Biochemist: The binder covers a largely helical surface of phosphoribosylglycinamide formyltransferase from Actinomycetota, with a strand on one side and a loop on the other.

The target is MAARVVLLASGSGSLAQAIIDAEELDIEIVALISDNPDAHALTRAKEANIQTFVIPMKNSRDEWNQGIIQTVVSLSADLVVSAGFMRILPADFVNRFPTINSHPALLPQFPGAHAVRDALAAGVLVTGTTVHWVDDGVDTGPIITQMEVPVLPGDDEATLHERIKKVERGLIVATIALILPTLERNV

The starting minibinder is QFLFNPARMLRIILKVIERYFPDDPEIALRIFLEFLRLLLKQAKKYYNYDEEYDEEEDDEDYRRRSYDR

Computed backbone of the complex, before any changes:
């Protein structure tokens, strides 16, 4: 029986698309959820016949937290993949649902929302991408997989980020394949 | 619920490596070795559970995340 996967995305959804396209994975993508009604990721999901939910941060944080928890509970998710999702998930969420995230740095280096900019500003010759379990903190959960990505002469944020994204797409698919046997659905 | 099937798991990881990392043997090897590490961990769980057979109990007792340590 295929693992039931929920995707979270706030923007373009290129990482979510790589997972949607991964026919080799024994998964069923049961929904894509965004906090942003304008996210292109929603269009990608609809084109793939994947149901979508939009849960914008318009009310209190507590209401938003309950809304996303209730939505994912209704979907019976075995795994949640944060694929370019910019909102912090509440402790109750990550304690209920195994959740992974892809971050465009070699964690613990350059955590937070500006990892690619920060790597360039630091002058490093090598950065990377990290897939990790999500806990209560920002980018602090246990690391599952990492890959190095070179910083090339003349890179700006856009060129470096595109190089990272290419590796990130392959790494997230490989990582999902690696962790599927460890997932639990039993009561 | 997610049956331990090492032959199928191997086929999946090899297809992912072929699709995304066909020209990078160092990355391919690292992913493959991590896969073997997880596979051996799961094999130990699979061959150590008690005589009372129940896939639901079996999976519940040996929930694994790659980084428990």
């Amino acid at each position: 029986m295929a693992a039931r996967v929920v995707l979270l995305a706030s923007g373009s959804g290129s990482l979510a698309q790589a997972i949607i396209d991964a026919e080799e994975l024994d998964i069923e993508i049961v929904a894509l959820i965004s906090d942003n009604p304008d996210a292109h990721a929603l269009t990608r999901a609809k084109e793939a016949n994947i149901q979508t939910f939009v849960i914008p941060m318009k009310n209190s944080r507590d209401e938003w937290n309950q809304g996303i928890i209730q939505t994912v509970v209704s979907l019976s998710a075995d795994l949640v993949v944060s694929a370019g999702f910019m909102r912090i998930l509440p402790a109750d969420f990550v304690n209920r649902f195994p959740t992974i995230n892809s971050h465009p740095a070699l964690l613990p280096q350059f955590p937070g929302a500006h990892a690619v900019r920060d790597a360039l500003a630091a002058g490093v010759l090598v950065t990377g991408t990290t897939v990790h379990w999500v806990d209560d903190g920002v980018d602090t959960g246990p690391i599952i997989t990492q890959m190095e990505v070179p910083v090339l002469p003349g890179d700006d944020e856009a060129t470096l980020h595109e190089r990272i994204k290419k590796v990130e797409r392959g790494l997230i698919v490989a990582t999902i394949a690696l962790i599927l046997p460890t997932l639990e659905r039993n009561v | 619920q997610f049956l331990f099937n090492p032959a199928r798991m191997l086929r999946i990881i090899l297809k992912v490596i072929e699709r995304y990392f066909p020209d990078d043997p160092e990355i391919a090897l690292r992913i493959f070795l991590e896969f073997l590490r997880l596979l051996l961990k799961q094999a130990k769980k699979y061959y150590n559970y008690d005589e009372e057979y129940d896939e639901e109990e079996d999976d519940e007792d040996y929930r694994r995340r790659s980084y428990d340590r």

How do they meet?

Structural biologist: All structures and binding outcomes here are computed predictions, not measurements. The binder's first helix lies against the target's Gly170, Val173 and Ala174 and reaches Glu24 in the loop. Its second helix touches the target's Met147 and Leu178. Mutations are always in the binder.

Biochemist: Evaluate threonine in place of Ile12 with arginine in place of Gln42: better, worse or equivalent?

Structural biologist: About equivalent, by prediction, so the start remains our working design. Thr12 touches the target's Glu24, as isoleucine does. Gln42 only grazes the target's Pro181 and Thr182, whereas Arg42 hydrogen-bonds to the Pro181 backbone. The pose also shifts, and the new bond brings no evident net gain.

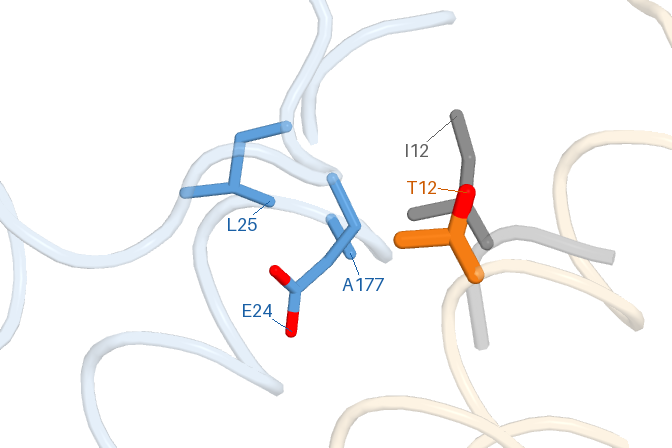
Threonine in place of Ile12 near the target's Glu24, Leu25 and Ala177, with the old side chain gray, the new one orange and target residues blue. Here and below, any dashes link polar atoms that lie close in one sampled model; only those that persist from model to model count as bonds in the text.

Biochemist: Can tyrosine in place of Glu34, with arginine in place of Gln42, out-bind the working design?

Structural biologist: Yes, it is predicted to, and both mutations carry forward. Glu34 hardly reaches the target's Ile144, but Tyr34 lies against Thr145 and Met147 and hydrogen-bonds to the Gln146 backbone. A ring tipped with a hydroxyl plausibly suits a strand offering both nonpolar surface and backbone partners. Arg42 rests on the target's Leu178 and bonds to its backbone. The gain comes despite binder Arg8 losing its salt bridge to target Asp26, and either mutation may contribute.

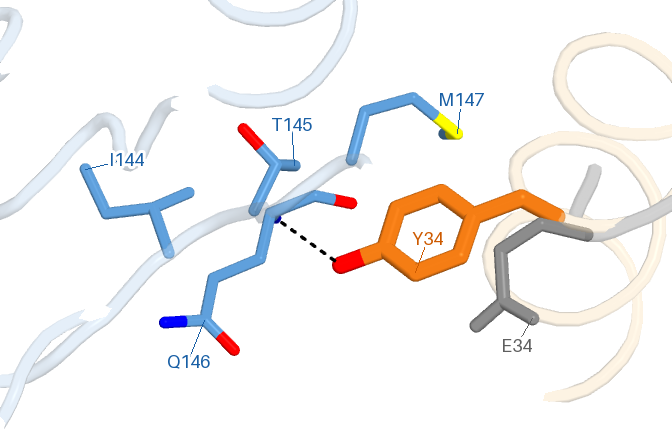
Tyrosine in place of Glu34 beside the target's Ile144 to Met147, with the old binder overlaid on the new pose.

Biochemist: Would lysine in place of Phe4 and histidine in place of Phe35 change binding?

Structural biologist: Yes, predicted binding is far weaker, with no reliable placement of the binder. In the working design, Phe4 touches the target's Pro181, and Phe35 nestles among Thr145, Leu171, Ala174, Thr175 and Leu178. I suspect the smaller, more polar histidine suits that mostly nonpolar patch poorly.

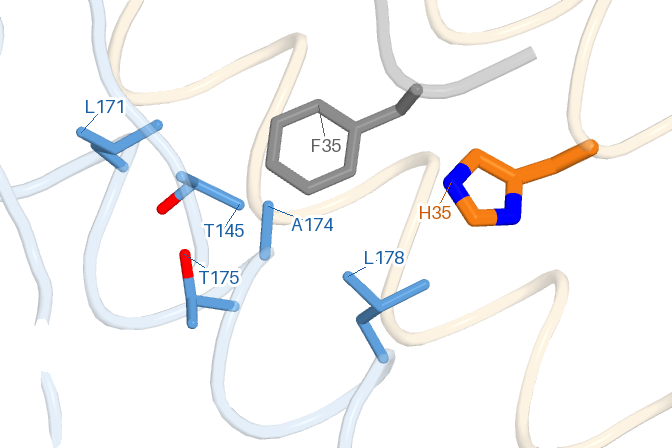
Histidine in place of Phe35, overlaid on the earlier pose, near the target's Leu171, Ala174 and Leu178.

Biochemist: What is your verdict on arginine in place of Phe4, glutamate in place of Asn5 and valine in place of Ile31: help, hindrance or neither?

Structural biologist: A predicted help, and all three join the working design. Arg4 gives up the contact with target Pro181, position 5 has no steady partner before or after, and Val31 keeps touching target Met147. Binder Met9 gains target Ala177, while binder Phe2 loses its contacts. That doesn't clearly explain the gain. Still, Phe4 is dispensable here, which points toward His35 as the previous design's problem.

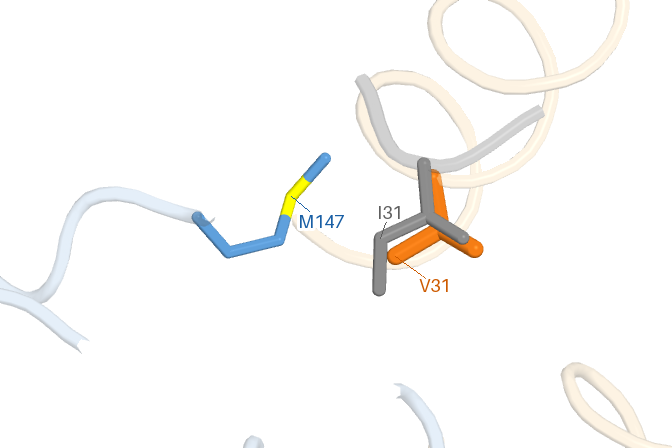
Valine in place of Ile31 beside the target's Met147.

Biochemist: Evaluate tyrosine in place of Phe2 with histidine in place of Arg42.

Structural biologist: A far worse binder, by prediction. Neither residue at position 2 holds a steady contact. His42 loses arginine's hydrogen bond and packing with target Leu178, perhaps because it is too short to reach.

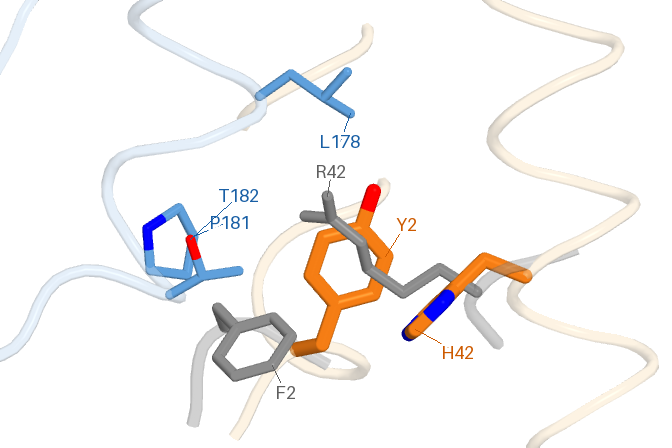
Histidine in place of Arg42 and tyrosine in place of Phe2, with the target's Leu178, Pro181 and Thr182.

Biochemist: Can threonine in place of Val16, with tyrosine in place of Leu38, beat the working design?

Structural biologist: No, it is predicted to fall far short. Thr16 keeps valine's contacts with target Gly170 and Val173, but brings a hydroxyl to a nonpolar spot. Leu38 skims target Thr145 and Leu178, and the bulkier tyrosine only skims Leu178 and Pro181. The pose shifts, parting binder Tyr34 from target Met147 and binder Phe35 from target Thr145. Either polarity or bulk could be responsible.

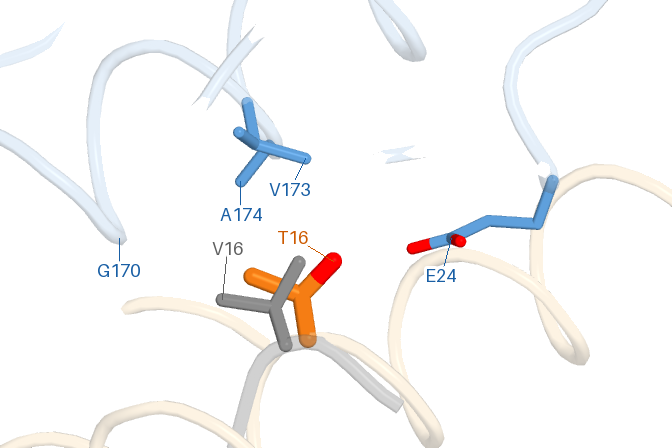
Threonine in place of Val16 near the target's Gly170, Val173 and Ala174.

Biochemist: Would histidine in place of Phe2, valine in place of Ile12 and glutamate in place of Arg19 make a difference?

Structural biologist: Yes, expected binding is much weaker, and no dependable pose emerges. Phe2 has no steady contact to lose, but Ile12 touches target Glu24 and Ala177, and Arg19 forms a salt bridge with Glu24. Valine shortens the first side chain, and glutamate would probably turn that attraction into repulsion.

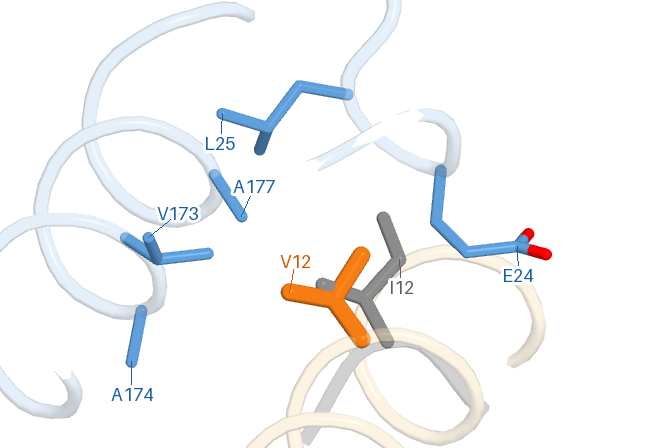
Valine in place of Ile12 near the target's Glu24, Leu25 and Ala177.

Biochemist: Your verdict on valine in place of Phe2 with tyrosine in place of Arg19?

Structural biologist: A large predicted hindrance, again without a trustworthy pose. Tyrosine cannot supply the positive charge that pairs with target Glu24. With Phe2 making no lasting contact, the salt bridge is the likelier loss.

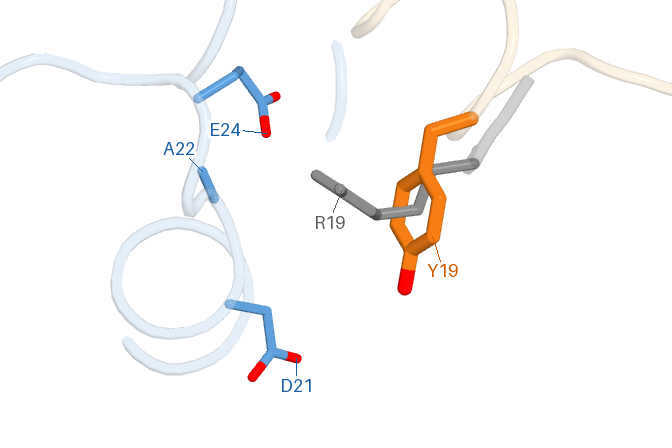
Tyrosine in place of Arg19 near the target's Asp21, Ala22 and Glu24.

Biochemist: Is isoleucine in place of Arg19, with glutamine in place of Leu38, better, worse or equivalent?

Structural biologist: Far worse, as modelled. Ile19 finds no steady partner, and binder Lys15 also leaves target Glu24, so that acid loses both positive neighbours. Gln38 rests against target Leu178, which leucine only brushes, but evidently that doesn't compensate.

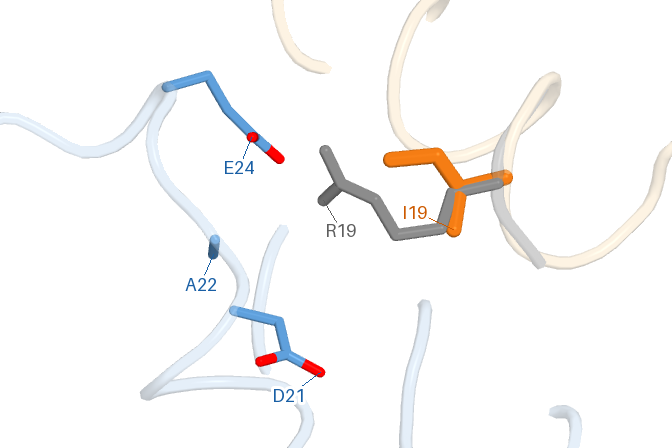
Isoleucine in place of Arg19 near the target's Asp21, Ala22 and Glu24.

Biochemist: Can leucine in place of Met9, with tryptophan in place of Phe35, out-bind the working design?

Structural biologist: No, the prediction puts it far behind, with its position unresolved. Met9 lies against target Ala177 and Leu178, and Phe35 also meets Leu178, along with Thr145, Leu171 and Ala174. Both replacements are hydrophobic, so shape may matter: leucine is branched, and tryptophan needs more room.

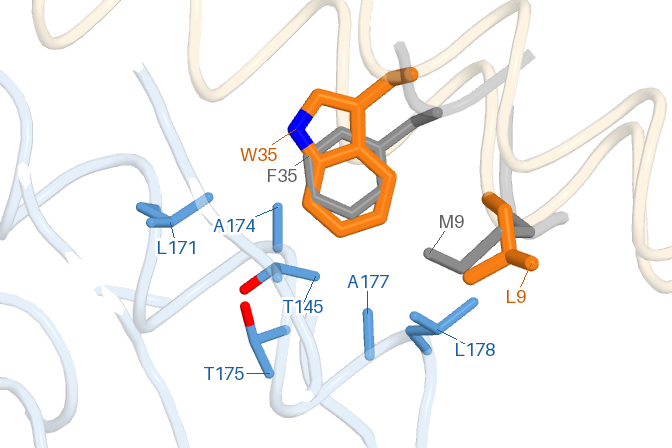
Tryptophan in place of Phe35 and leucine in place of Met9, near the target's Leu171, Ala174, Ala177 and Leu178.

Biochemist: Would alanine in place of Met9 and aspartate in place of Tyr20 alter binding?

Structural biologist: Yes, predicted binding drops sharply and the pose becomes uncertain. Alanine lacks methionine's reach toward target Ala177 and Leu178. Tyr20 covers target Ala18, Arg169 and Gly170 and hydrogen-bonds to the Ala18 backbone. A short, charged aspartate probably cannot replace that ring, even with an arginine nearby.

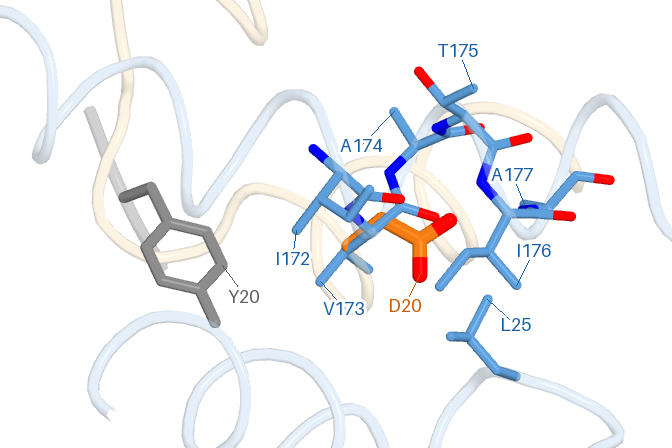
Aspartate in place of Tyr20, overlaid on the earlier pose, with the target's Leu25 and Ile172 to Ala177.

Biochemist: Leucine in place of Ile12 with glutamine in place of Arg19: help, hindrance or neither?

Structural biologist: A severe hindrance, by prediction, leaving no credible pose. Leucine reshapes the side chain facing target Glu24 and Ala177, while glutamine is polar but cannot form a salt bridge. Each design lacking Arg19 fares badly, which implicates its charge, though another mutation always comes along.

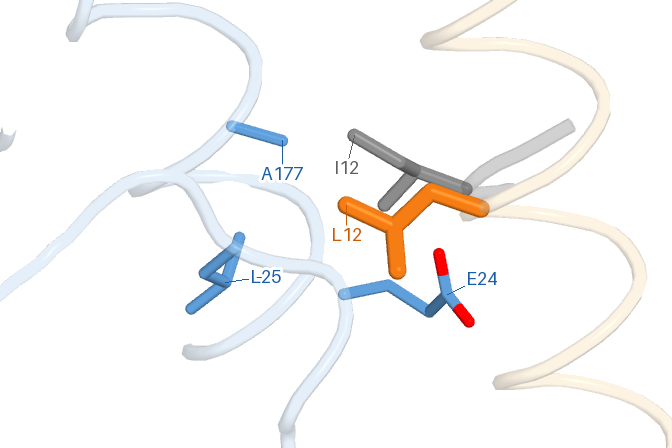
Leucine in place of Ile12 near the target's Glu24, Leu25 and Ala177.

Biochemist: Evaluate phenylalanine in place of Ile27 with isoleucine in place of Leu39.

Structural biologist: A better binder, by prediction, and it becomes the working design. Ile27 has no steady contact at this stage, whereas Phe27 reaches target Met147 and Val167. Ile39 loses leucine's faint touch on target Leu178. Binder Glu5 gains target Pro181, and binder Met9 leaves target Ala177. The larger ring covering nonpolar surface is the natural explanation, though it isn't tested alone.

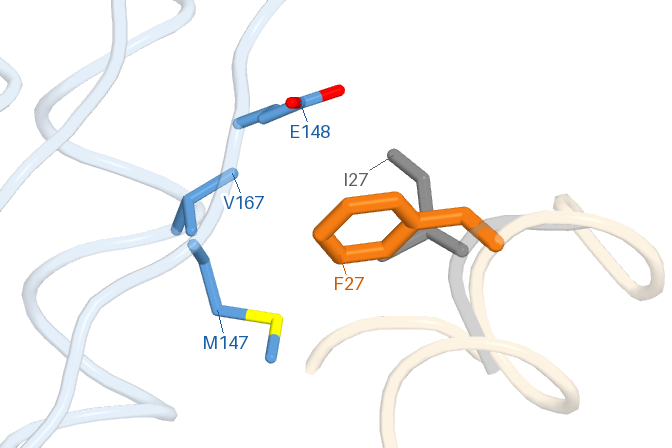
Phenylalanine in place of Ile27 near the target's Met147, Glu148 and Val167.

Biochemist: Can tyrosine in place of Arg19, glutamine in place of Tyr20 and tyrosine in place of Arg42 beat the working design?

Structural biologist: No, it is expected to bind far more weakly, and cannot be placed with confidence. It removes the charge facing target Glu24, the ring over Arg169 and Gly170, and the arginine bonded to Leu178. Any of those losses could matter.

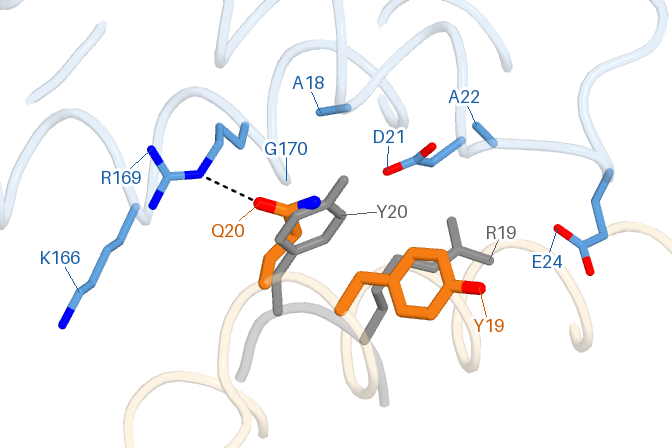
Glutamine in place of Tyr20 and tyrosine in place of Arg19, near the target's Glu24, Arg169 and Gly170.

Biochemist: Would isoleucine in place of Val31 and glutamate in place of Tyr34 bind any differently?

Structural biologist: Yes, far more weakly in the prediction, with no convincing pose. Both restore starting residues. Val31 only grazes target Met147, whereas Tyr34 covers Thr145 and Met147 and bonds to the Gln146 backbone. Losing tyrosine seems the likelier cause, since an earlier improved design contains Ile31.

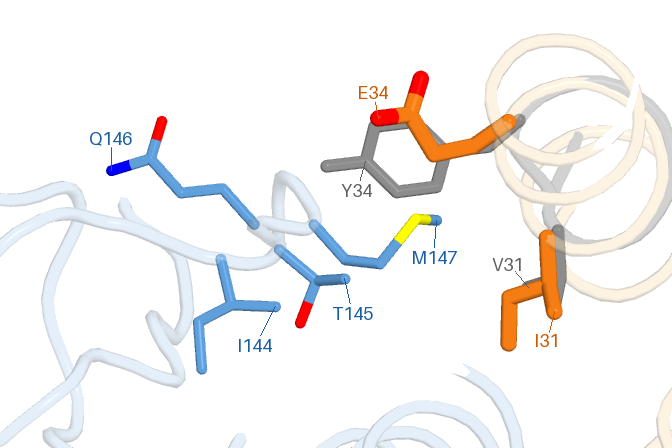
Glutamate in place of Tyr34 and isoleucine in place of Val31, beside the target's Ile144 to Met147.

Biochemist: Your verdict on isoleucine in place of Val16 with lysine in place of Glu57?

Structural biologist: Neither help nor hindrance, by prediction, so the working design stands. Ile16 keeps target Val173 and Ala174 and trades Gly170 for Glu24, while binder Ile12 and Lys15 lose Glu24. Contacts seem redistributed rather than improved. Position 57 has no steady partner with either charge.

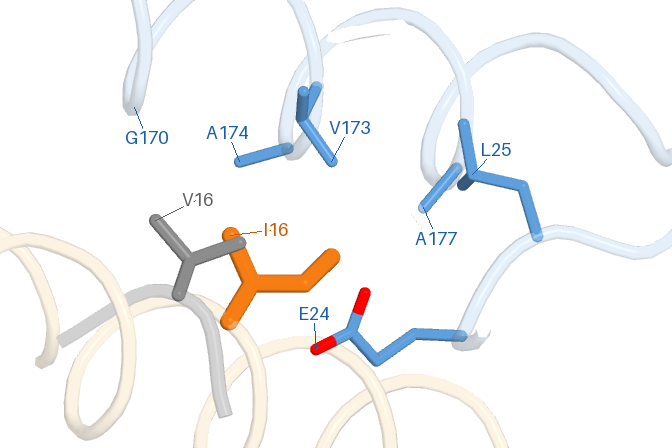
Isoleucine in place of Val16 near the target's Glu24, Gly170, Val173 and Ala174.

Biochemist: Evaluate serine in place of Gln1, glutamate in place of Leu29 and glutamate in place of Lys41.

Structural biologist: Equivalent, by prediction, and not carried forward. None of these positions steadily touches the target before or after, which probably explains the tolerance.

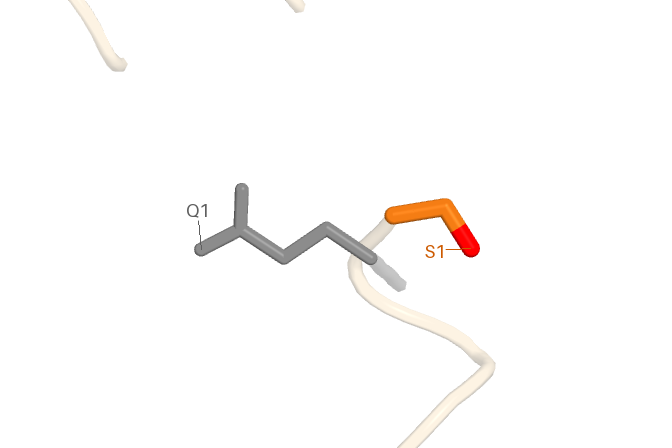
Serine in place of Gln1, with no target residue close enough to draw.

Biochemist: Which design is best overall?

Structural biologist: The one carrying Arg4, Glu5, Phe27, Val31, Tyr34, Ile39 and Arg42. It is predicted to bind far better than the start, with a confidently modelled interface.

Its sequence is QFLREPARMLRIILKVIERYFPDDPEFALRVFLYFLRLILKRAKKYYNYDEEYDEEEDDEDYRRRSYDR

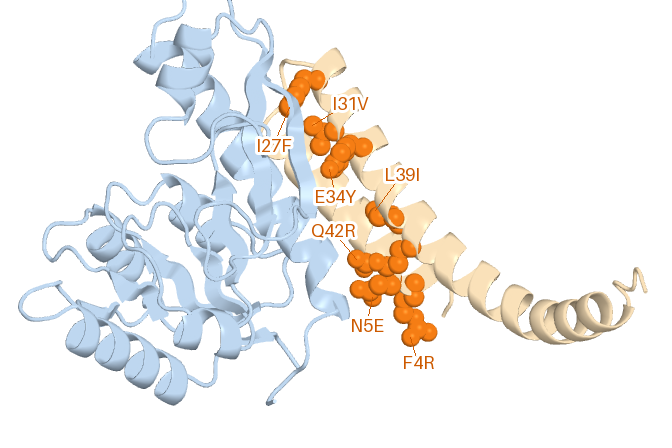
The final complex, with the target pale blue, the binder pale orange and side chains that differ from the start as orange spheres.

Biochemist: What does this target want from a binder?

Structural biologist: The predictions favor a nonpolar centre with polar anchors at its edges, though individual roles are inferred from combined mutations. Along the target's helix, they favor the binder's Met9, valine or isoleucine at 16, Tyr20 and Phe35. Toward the target's strand, they favor Phe27 against Met147 and Val167, and Tyr34 bonding to the Gln146 backbone. At the edges, they favor the binder's Arg19 paired with target Glu24, and Arg42 reaching the backbone of target Leu178.

They argue against replacing either arginine, putting small polar residues in place of the rings at 20, 34 and 35, or assuming that another hydrophobic shape will fit at 9 or 35. Binder positions 1, 29, 41 and 57 look tolerant, but changing them offers no predicted gain.